# Mutations at an antibody interface with phage tail assembly chaperone G

An arginine projected from a helix of the target, phage tail assembly chaperone G from Lactobacillaceae, into a site shared with several aromatic side chains. An antibody Fv was varied against this site, each design being made from the best design so far. All structures and binding outcomes were computed predictions, and none was measured experimentally.

Target: MTKRIELKLKDKNGKTKTYVQTTITARKRLEFLDFDTAARKATYNMKQFYEEEVRLVANLFANKGVTEDMIWDGMNALTMDDELQVIINAVTGADSPNWNPVDPSVLETLETVSTD

Starting Fv: VH: QVQLQESGPGLVKPSETLSLTCTVSGGSALSPGDDPGWIRQPPGKGLEWIGSISFVGNTDYNPSLKSRVTISVDTSKNQFSLKMNSMTAADTAVYYCARLRFEFKESDEDLGILFIDYWGQGTLVTVSS VL: QSALTQPPSVSGAPGQRVAISCTGSSAYLGDSNYVHWYQQLPRTAPKLLIYGTSKRASGVPDRFSGSQSGTSASLVITGLQPEDEADYFCQSYDLDTFVTVFGTGTKVTVL

Predicted complex (target, then binder):
């Protein structure tokens, strides 16, 4: 099954550019799962939570030249949470009709491979 | 204002699978800081947490139920679901969908806080032959 | 076998003070845990009353207050009123295991 994720950002001239990513490494997916675990351990205040979320999303498109500042400046604050959530769902698989919650044994397997 | 509404069968035969759906309105089923979840209450008894799912898809289940429970989300319908296999009479209960919220710390002394800020009305599920 | 224990019932006359205890092991009621409280009126869903041990949910009167000391938490209702007759549940969350647990429940009766 082929997946793509899209990030739409307005540049300084107000023109919308679409960045497309079709390849997401297992390490990048694991970073979102670790982010959730850290948040649930009260690691972040609200500002730090959204800064980390933006950092992780920007990293998904780093090979396309996307930076954190491009997200902060190029997304509408009123819709930003919904737009970022669509991307996160695609990365983690939460939007799949046959999606299963992440099995702890799958996470353990992915972590073992990545550390090698 | 977020509202949660359960739907599904009120009667399940022993050994069959319960399948319930919660429809979310006034907000998104998956949002940062808010975990969809399920809680149940046997008639005349207390509340039992079944499980929850985070905005990144991490699931946490009650250890006593984990082997037979699956929680999933369908963001296109703004819904989340509970499947529970191998139902027995002990599983007869009112089932609530819920939104579990964690508060971000506001100082170094504040710890994470996870509580239920919205509850569905509940749906009675009876397990009977 | 609930990890959090509450008295099965407490009662008071209108205007009086009642207290509901919630006790458990340090895994659920230690320094790292907050306690939350829910009110359940007859034949209704529970609703949030107190969160973060002592913060009142929106619309909750000042006569409801919460506190925690050691492995015990308390919900106090002052100026008890007939509409306070309900079941009350405490709840905690373990930051290490991500397990949510509820107390055994307390029925408050207004005499």
């Amino acid at each position: 099954m082929t997946k793509r994720i899209e990030l739409k950002l307005k540049d300084k001239n107000g023109k919308t550019k679409t960045y497309v990513q079709t390849t997401i490494t297992a390490r990048k997916r694991l970073e979102f799962l670790d982010f959730d675990t850290a948040a649930r351990k009260a690691t972040y205040n609200m500002k730090q939570f959204y800064e980390e979320e933006v950092r992780l999303v920007a990293n998904l498109f780093a090979n396309k030249g996307v930076t954190e500042d491009m997200i902060w400046d190029g997304m509408n604050a009123l819709t930003m949470d919904d737009e970022l959530q669509v991307i996160i769902n695609a990365v983690t698989g939460a939007d799949s009709p046959n999606w299963n919650p992440v099995d702890p044994s799958v996470l353990e397997t992915l972590e073992t491979v990545s550390t090698d | 204002q977020v509202q949660l509404q359960e739907s599904g069968p009120g009667l399940v035969k022993p050994s069959e699978t319960l399948s319930l759906t919660c429809t979310v309105s006034g907000g998104s089923a998956l949002s940062p800081g808010d975990d969809p979840g399920w809680i149940r209450q046997p008639p005349g008894k207390g509340l039992e947490w079944i499980g929850s799912i985070s905005f990144v898809g991490n699931t946490d289940y009650n250890p006593s139920l984990k082997s037979r429970v699956t929680i999933s989300v369908d963001t296109s319908k703004n819904q989340f679901s509970l499947k529970m296999n191998s139902m027995t009479a002990a599983d007869t209960a009112v089932y609530y969908c819920a939104r579990l919220r964690f508060e971000f710390k506001e100082s170094d002394e504040d710890l994470g806080i996870l509580f239920i800020d919205y509850w569905g009305q509940g749906t009675l599920v009876t397990v009977s032959s | 076998q609930s990890a959090l224990t509450q008295p099965p019932s407490v009662s008071g006359a209108p205007g009086q003070r009642v207290a509901i205890s919630c006790t458990g092991s340090s895994a659920y009621l230690g320094d790292s845990n907050y306690v939350h409280w829910y009110q359940q009126l007859p034949r209704t869903a529970p609703k949030l009353l107190i969160y973060g041990t002592s913060k009142r949910a929106s619309g909750v009167p000042d006569r409801f207050s919460g506190s925690q000391s050691g492995t015990s938490a308390s919900l106090v209702i002052t100026g008890l009123q007939p509409e306070d007759e309900a079941d009350y549940f405490c709840q905690s969350y373990d930051l290490d295991t991500f397990v949510t647990v509820f107390g055994t429940g307390t029925k408050v009766t207004v005499l």

Residues were numbered sequentially along each chain. Initially the arginine, target Arg40, formed salt bridges with heavy-chain Asp35 and Asp60, while target Asp36 was hydrogen-bonded to heavy-chain Ser54 and Asn58.

## Heavy-chain Asp35→Leu and Phe102→Leu

Judged against the starting design, Asp35→Leu with Phe102→Leu improved predicted binding. Leu35 lay against target Arg40 in place of the salt bridge, and position 102 moved from target Ala39 to Phe49. Heavy-chain Leu111 and Gly112 also took over from Lys105 at target Tyr44. Leucine can suit both an arginine's aliphatic stem and an aromatic ring, although neither mutation was tested alone. Both were carried forward.

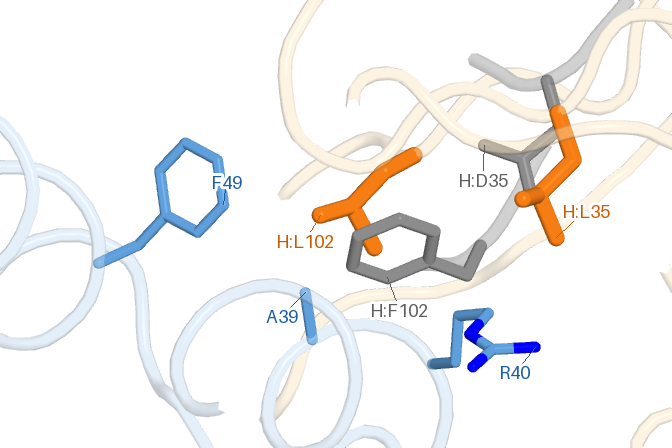
Heavy-chain Phe102→Leu and Asp35→Leu, with old side chains gray, new ones orange, and target Ala39, Arg40 and Phe49 blue. Throughout, dashed lines are the polar contacts of just the one model drawn; some don't hold up in repeat predictions, and the text doesn't count them.

## Heavy-chain Asn58→Ser and Ile113→Glu

Between the best design so far and the Asn58→Ser, Ile113→Glu variant, the better predicted binder was the former. The shorter serine lost the hydrogen bond to target Asp36. Position 113 made no stable contact in either form, but its neighbours released target Tyr44, suggesting a disturbed loop.

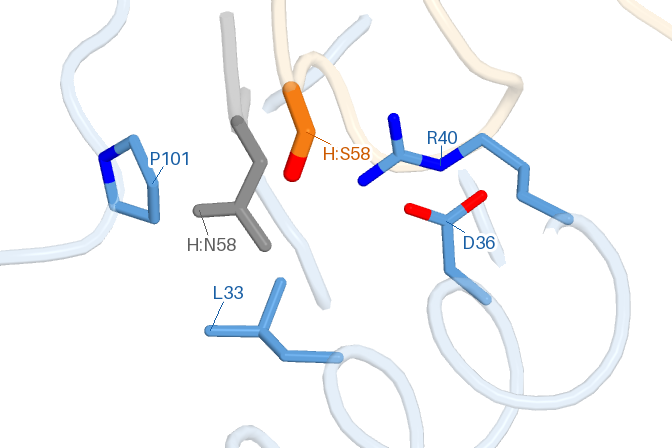
Heavy-chain Asn58→Ser beside target Leu33, Asp36 and Arg40.

## Heavy-chain Ser31→Phe, Leu35→Phe, Phe55→Lys and Lys105→Ala

The sequence containing these four mutations was predicted to bind far more loosely, and it could not be placed reliably. Ser31 had hydrogen-bonded to target Gln85, and Phe55 had nestled among target Phe32, Phe35 and Ile88. A charge in that hydrophobic patch was one plausible cause.

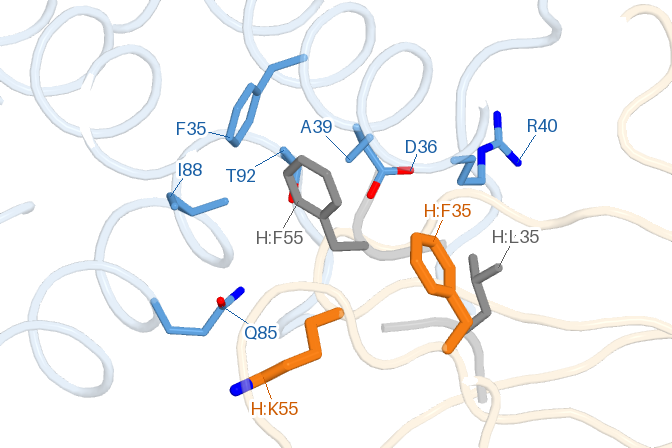
Heavy-chain Phe55→Lys and Leu35→Phe with target Phe35, Arg40 and Ile88.

## Heavy-chain Ser31→Ala and Leu35→Asp

When Ser31→Ala and Leu35→Asp were introduced, predicted binding weakened. Alanine lacked the hydroxyl that had bonded to target Gln85, and aspartate removed the leucine resting on target Arg40. The modelled complex was too uncertain to show whether the original salt bridge returned.

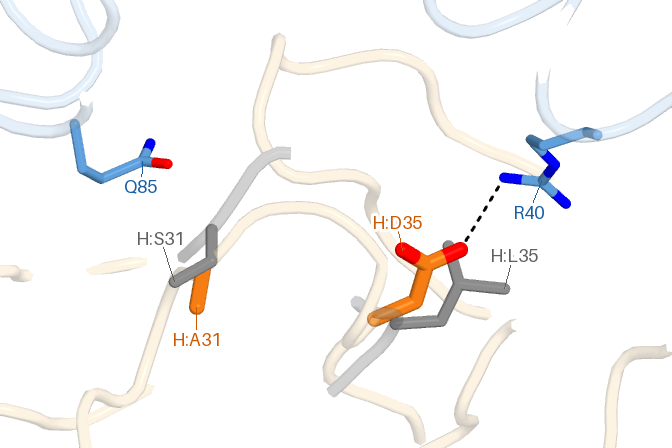
Heavy-chain Leu35→Asp and Ser31→Ala with target Arg40 and Gln85.

## Heavy-chain Pro32→Gln and Ser54→His

For Pro32→Gln with Ser54→His, the predicted outcome was a large loss of affinity. Pro32 had contacted target Phe35 and Ile88, and Ser54 had bonded to target Asp36. Glutamine may have loosened the loop and histidine crowded the aspartate, but no dependable arrangement emerged to support either inference.

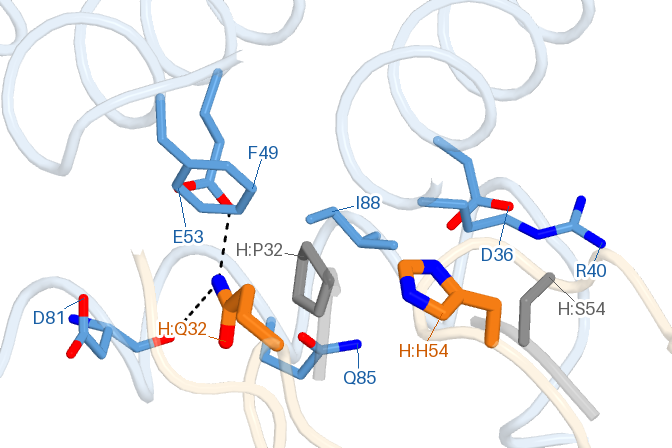
Heavy-chain Pro32→Gln and Ser54→His near target Asp36, Phe49 and Ile88.

## Heavy-chain Leu30→Phe, Phe55→Trp and Leu102→Asn; light-chain Leu95→Lys

Relative to the best design so far, these mutations greatly diminished predicted binding, leaving the antibody's position unresolved. Tryptophan may have overfilled the space that Phe55 had occupied. Asparagine replaced a nonpolar partner of target Phe49, and light-chain Lys95 risked repelling target Lys41, against which leucine had rested.

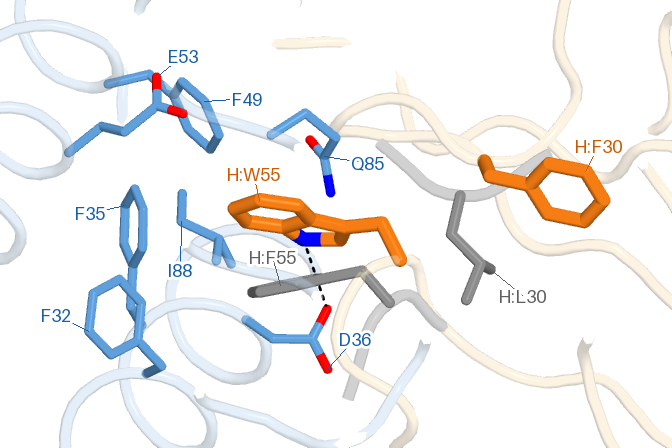
Heavy-chain Phe55→Trp and Leu30→Phe with target Phe32, Phe35 and Gln85.

## Heavy-chain Leu30→Tyr and Val56→Asn; light-chain Leu95→His

Of this variant and the best design so far, the latter was by far the better predicted binder. Leu30 had bonded to target Gln85 through its backbone, while Val56 had lain against target Phe32, Leu33, Asp36 and Thr92. Asparagine perhaps suited that partly hydrophobic surface poorly, though the variant's contacts could not be assigned.

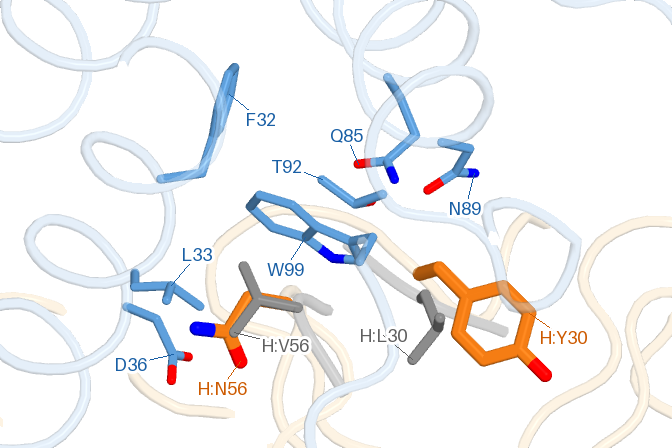
Heavy-chain Val56→Asn and Leu30→Tyr, overlaid on the earlier design's pose, with target Phe32, Leu33 and Gln85.

## Heavy-chain Ser31→Asp, Gly33→Tyr, Phe104→Glu and Glu109→Arg

The Fv carrying these mutations was expected to bind much more loosely, and no trustworthy complex was obtained. Gly33 and Glu109 had only grazed the target, whereas Phe104 had covered target Asn45, Met46 and Phe49. Exchanging that ring for a carboxylate probably contributed, as might the change at the partner of target Gln85, Ser31.

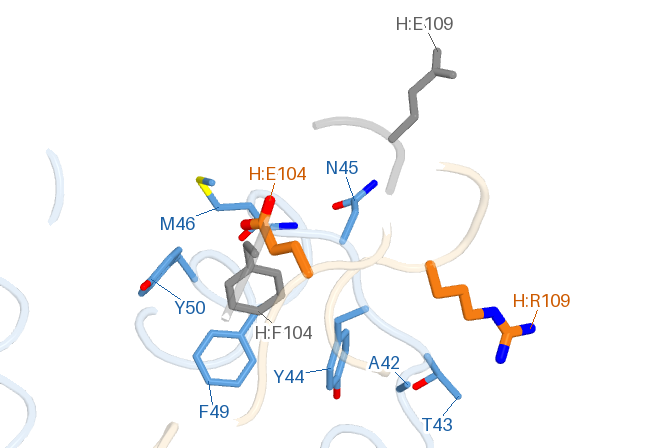
Heavy-chain Phe104→Glu and Glu109→Arg, overlaid on the earlier design's pose, with target Asn45, Met46 and Phe49.

## Heavy-chain Gly33→Lys, Asn58→Ser and Leu114→Phe; light-chain Thr53→Ser

Once these four mutations were introduced, predicted binding improved, and all were carried forward. Lys33 reached along target Phe49, hydrogen-bonding to Tyr50 and forming a salt bridge with Asp81. Position 58 switched its hydrogen bond from target Asp36 to Arg40. Phe114 laid its broad ring on target Ala39 and Arg40, where leucine had scarcely reached, while light-chain position 53 made no stable contact. Since Asn58→Ser had also appeared in a weaker design, it seemed insufficient to explain the gain.

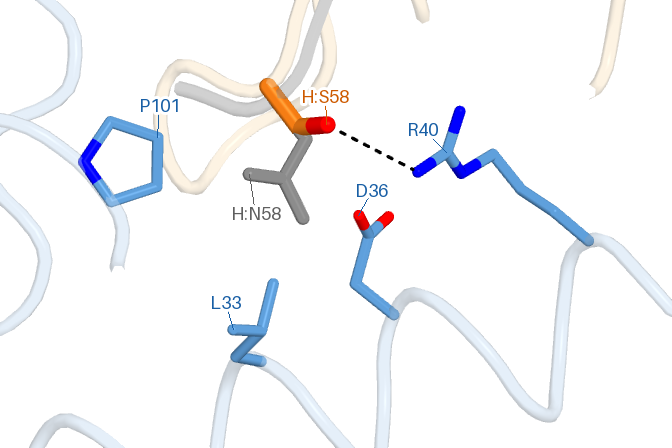
Heavy-chain Asn58→Ser with target Asp36, Arg40 and Pro101.

## Heavy-chain Lys33→Gly, Ser58→Leu and Phe114→Asn; light-chain Leu95→Phe

The prediction for this combination was a large loss of affinity. The antibody shifted, and Gly33 lacked the lysine's polar contacts. Leu58 could not supply the serine's hydrogen bond to target Arg40, and Asn114 left target Ala39 and Arg40. Light-chain Phe95 touched target Lys41 and Ala42 but lost a backbone hydrogen bond. Depriving the arginine of two partners may have been costly.

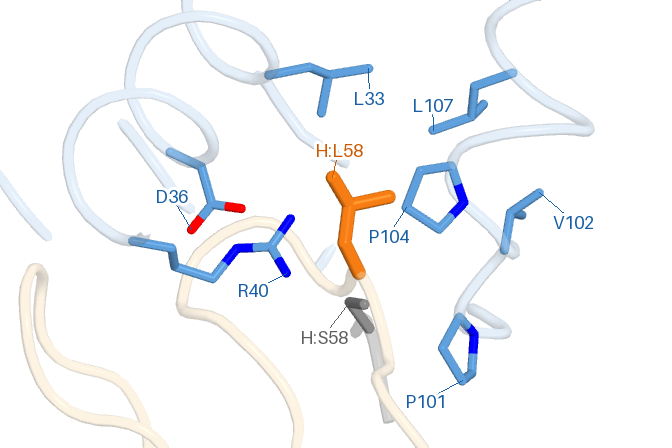
Heavy-chain Ser58→Leu among target Leu33, Asp36, Arg40 and Val102.

## Heavy-chain Lys33→Gly, Asp60→Thr and Asp117→Thr

Compared with the best design so far, Lys33→Gly, Asp60→Thr and Asp117→Thr conferred improved predicted binding and were retained. Thr60 replaced a salt bridge to target Arg40 with a hydrogen bond, and position 117 had no lasting contact before or after. The bridge from position 33 to target Asp81 disappeared again, so it was evidently dispensable here. Heavy-chain Pro32 moved from target Ile88 to Phe49, and heavy-chain Leu30 and Val73 gained contact with target Trp99. This nonpolar packing may have outweighed the lost charge pairs.

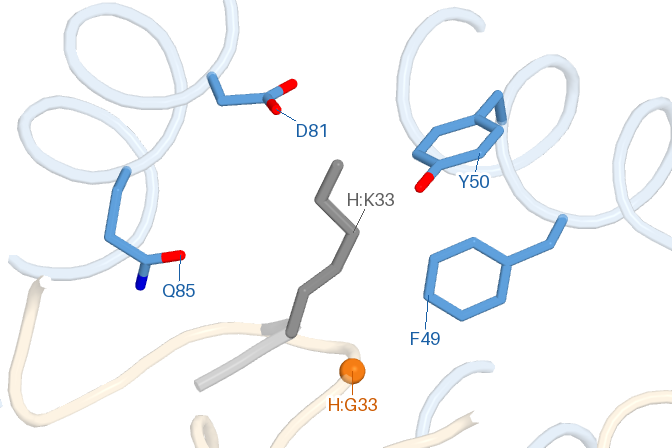
Heavy-chain Lys33→Gly with target Phe49, Tyr50 and Asp81.

## Heavy-chain Ser52→Met; light-chain Phe98→Tyr

Between this double variant and the best design so far, the prediction strongly favored the latter. Ser52 had been at the fringe of target Arg40, and Phe98 had spanned target Thr37, Arg40 and Lys41. A longer side chain or an added hydroxyl might have crowded the arginine, but the variant's placement was too doubtful to tell.

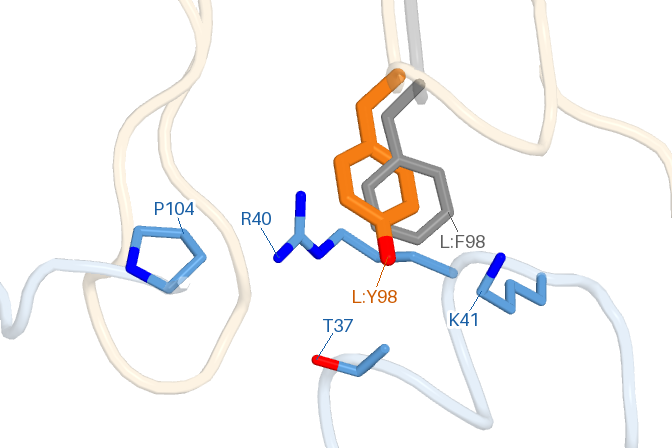
Light-chain Phe98→Tyr beside target Thr37, Arg40 and Lys41.

## Heavy-chain Pro32→Asn and Phe114→Arg

The sequence containing Pro32→Asn and Phe114→Arg was modelled as binding far more loosely. Asn32 kept contact with target Phe49 and gained hydrogen bonds to Glu53 and Gln85, but left Phe35. Arg114 hardly reached target Ala39 and Arg40, possibly through charge repulsion, and packing on target Trp99 was lost. The new hydrogen bonds apparently did not compensate.

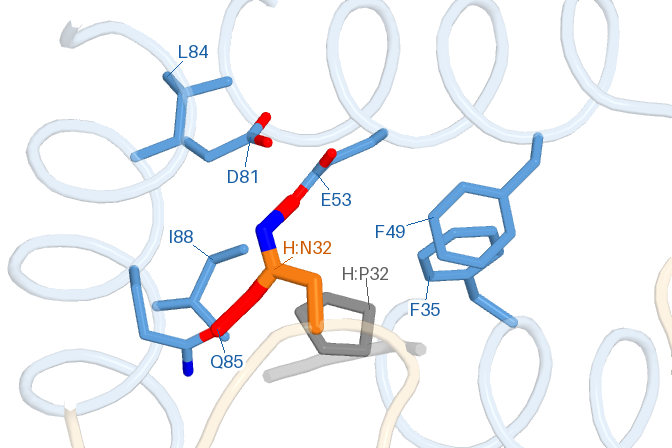
Heavy-chain Pro32→Asn with target Phe35, Phe49, Glu53 and Gln85.

## Heavy-chain Asp34→Tyr and Glu109→Ser; light-chain Thr100→Ile

With these three mutations in place, predicted binding weakened sharply. Their own contacts did not explain this: position 109 still only brushed target Asn45, and the others held no stable contact in either form. Packing was lost elsewhere, at target Phe32, Phe35 and Trp99, suggesting an indirect effect.

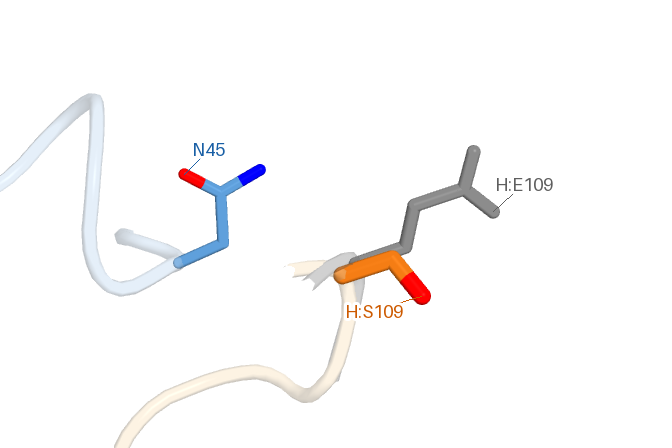
Heavy-chain Glu109→Ser near target Asn45.

## The final design and the preferences of the site

The best design overall arose from heavy-chain Lys33→Gly, Asp60→Thr and Asp117→Thr. It differed from the start by heavy-chain Asp35→Leu, Asn58→Ser, Asp60→Thr, Phe102→Leu, Leu114→Phe and Asp117→Thr, and light-chain Thr53→Ser. It was predicted to bind far better than the start, with moderate confidence in its interface.

Final Fv: VH: QVQLQESGPGLVKPSETLSLTCTVSGGSALSPGDLPGWIRQPPGKGLEWIGSISFVGSTTYNPSLKSRVTISVDTSKNQFSLKMNSMTAADTAVYYCARLRLEFKESDEDLGIFFITYWGQGTLVTVSS VL: QSALTQPPSVSGAPGQRVAISCTGSSAYLGDSNYVHWYQQLPRTAPKLLIYGSSKRASGVPDRFSGSQSGTSASLVITGLQPEDEADYFCQSYDLDTFVTVFGTGTKVTVL

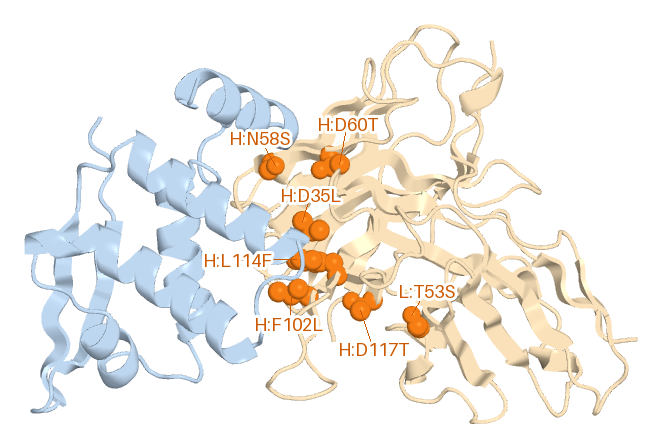
The final complex, with the target pale blue, the binder pale orange and side chains differing from the start as orange spheres.

Because mutations always came in groups, preferences at single positions remained inferences. The predictions favored surrounding target Arg40 with uncharged side chains: nonpolar heavy-chain Leu35 and Phe114 and light-chain Phe98, plus a hydroxyl from heavy-chain Thr60. Light-chain Leu95 covered the adjacent target Lys41.

On the heavy chain, they favored hydrophobic Phe55 and Val56 around target Phe32, nonpolar Pro32, Leu102 and Phe104 around target Phe49, and aliphatic Leu30 and Val73 on target Trp99. Small hydroxyl side chains, Ser54 and Ser58, bonded to target Asp36 and the backbone of target Val102, respectively. The predictions disfavored designs with polar or charged replacements at heavy-chain positions 32, 55, 56, 102, 104 or 114, or with added bulk at heavy-chain 52, 54 or 55.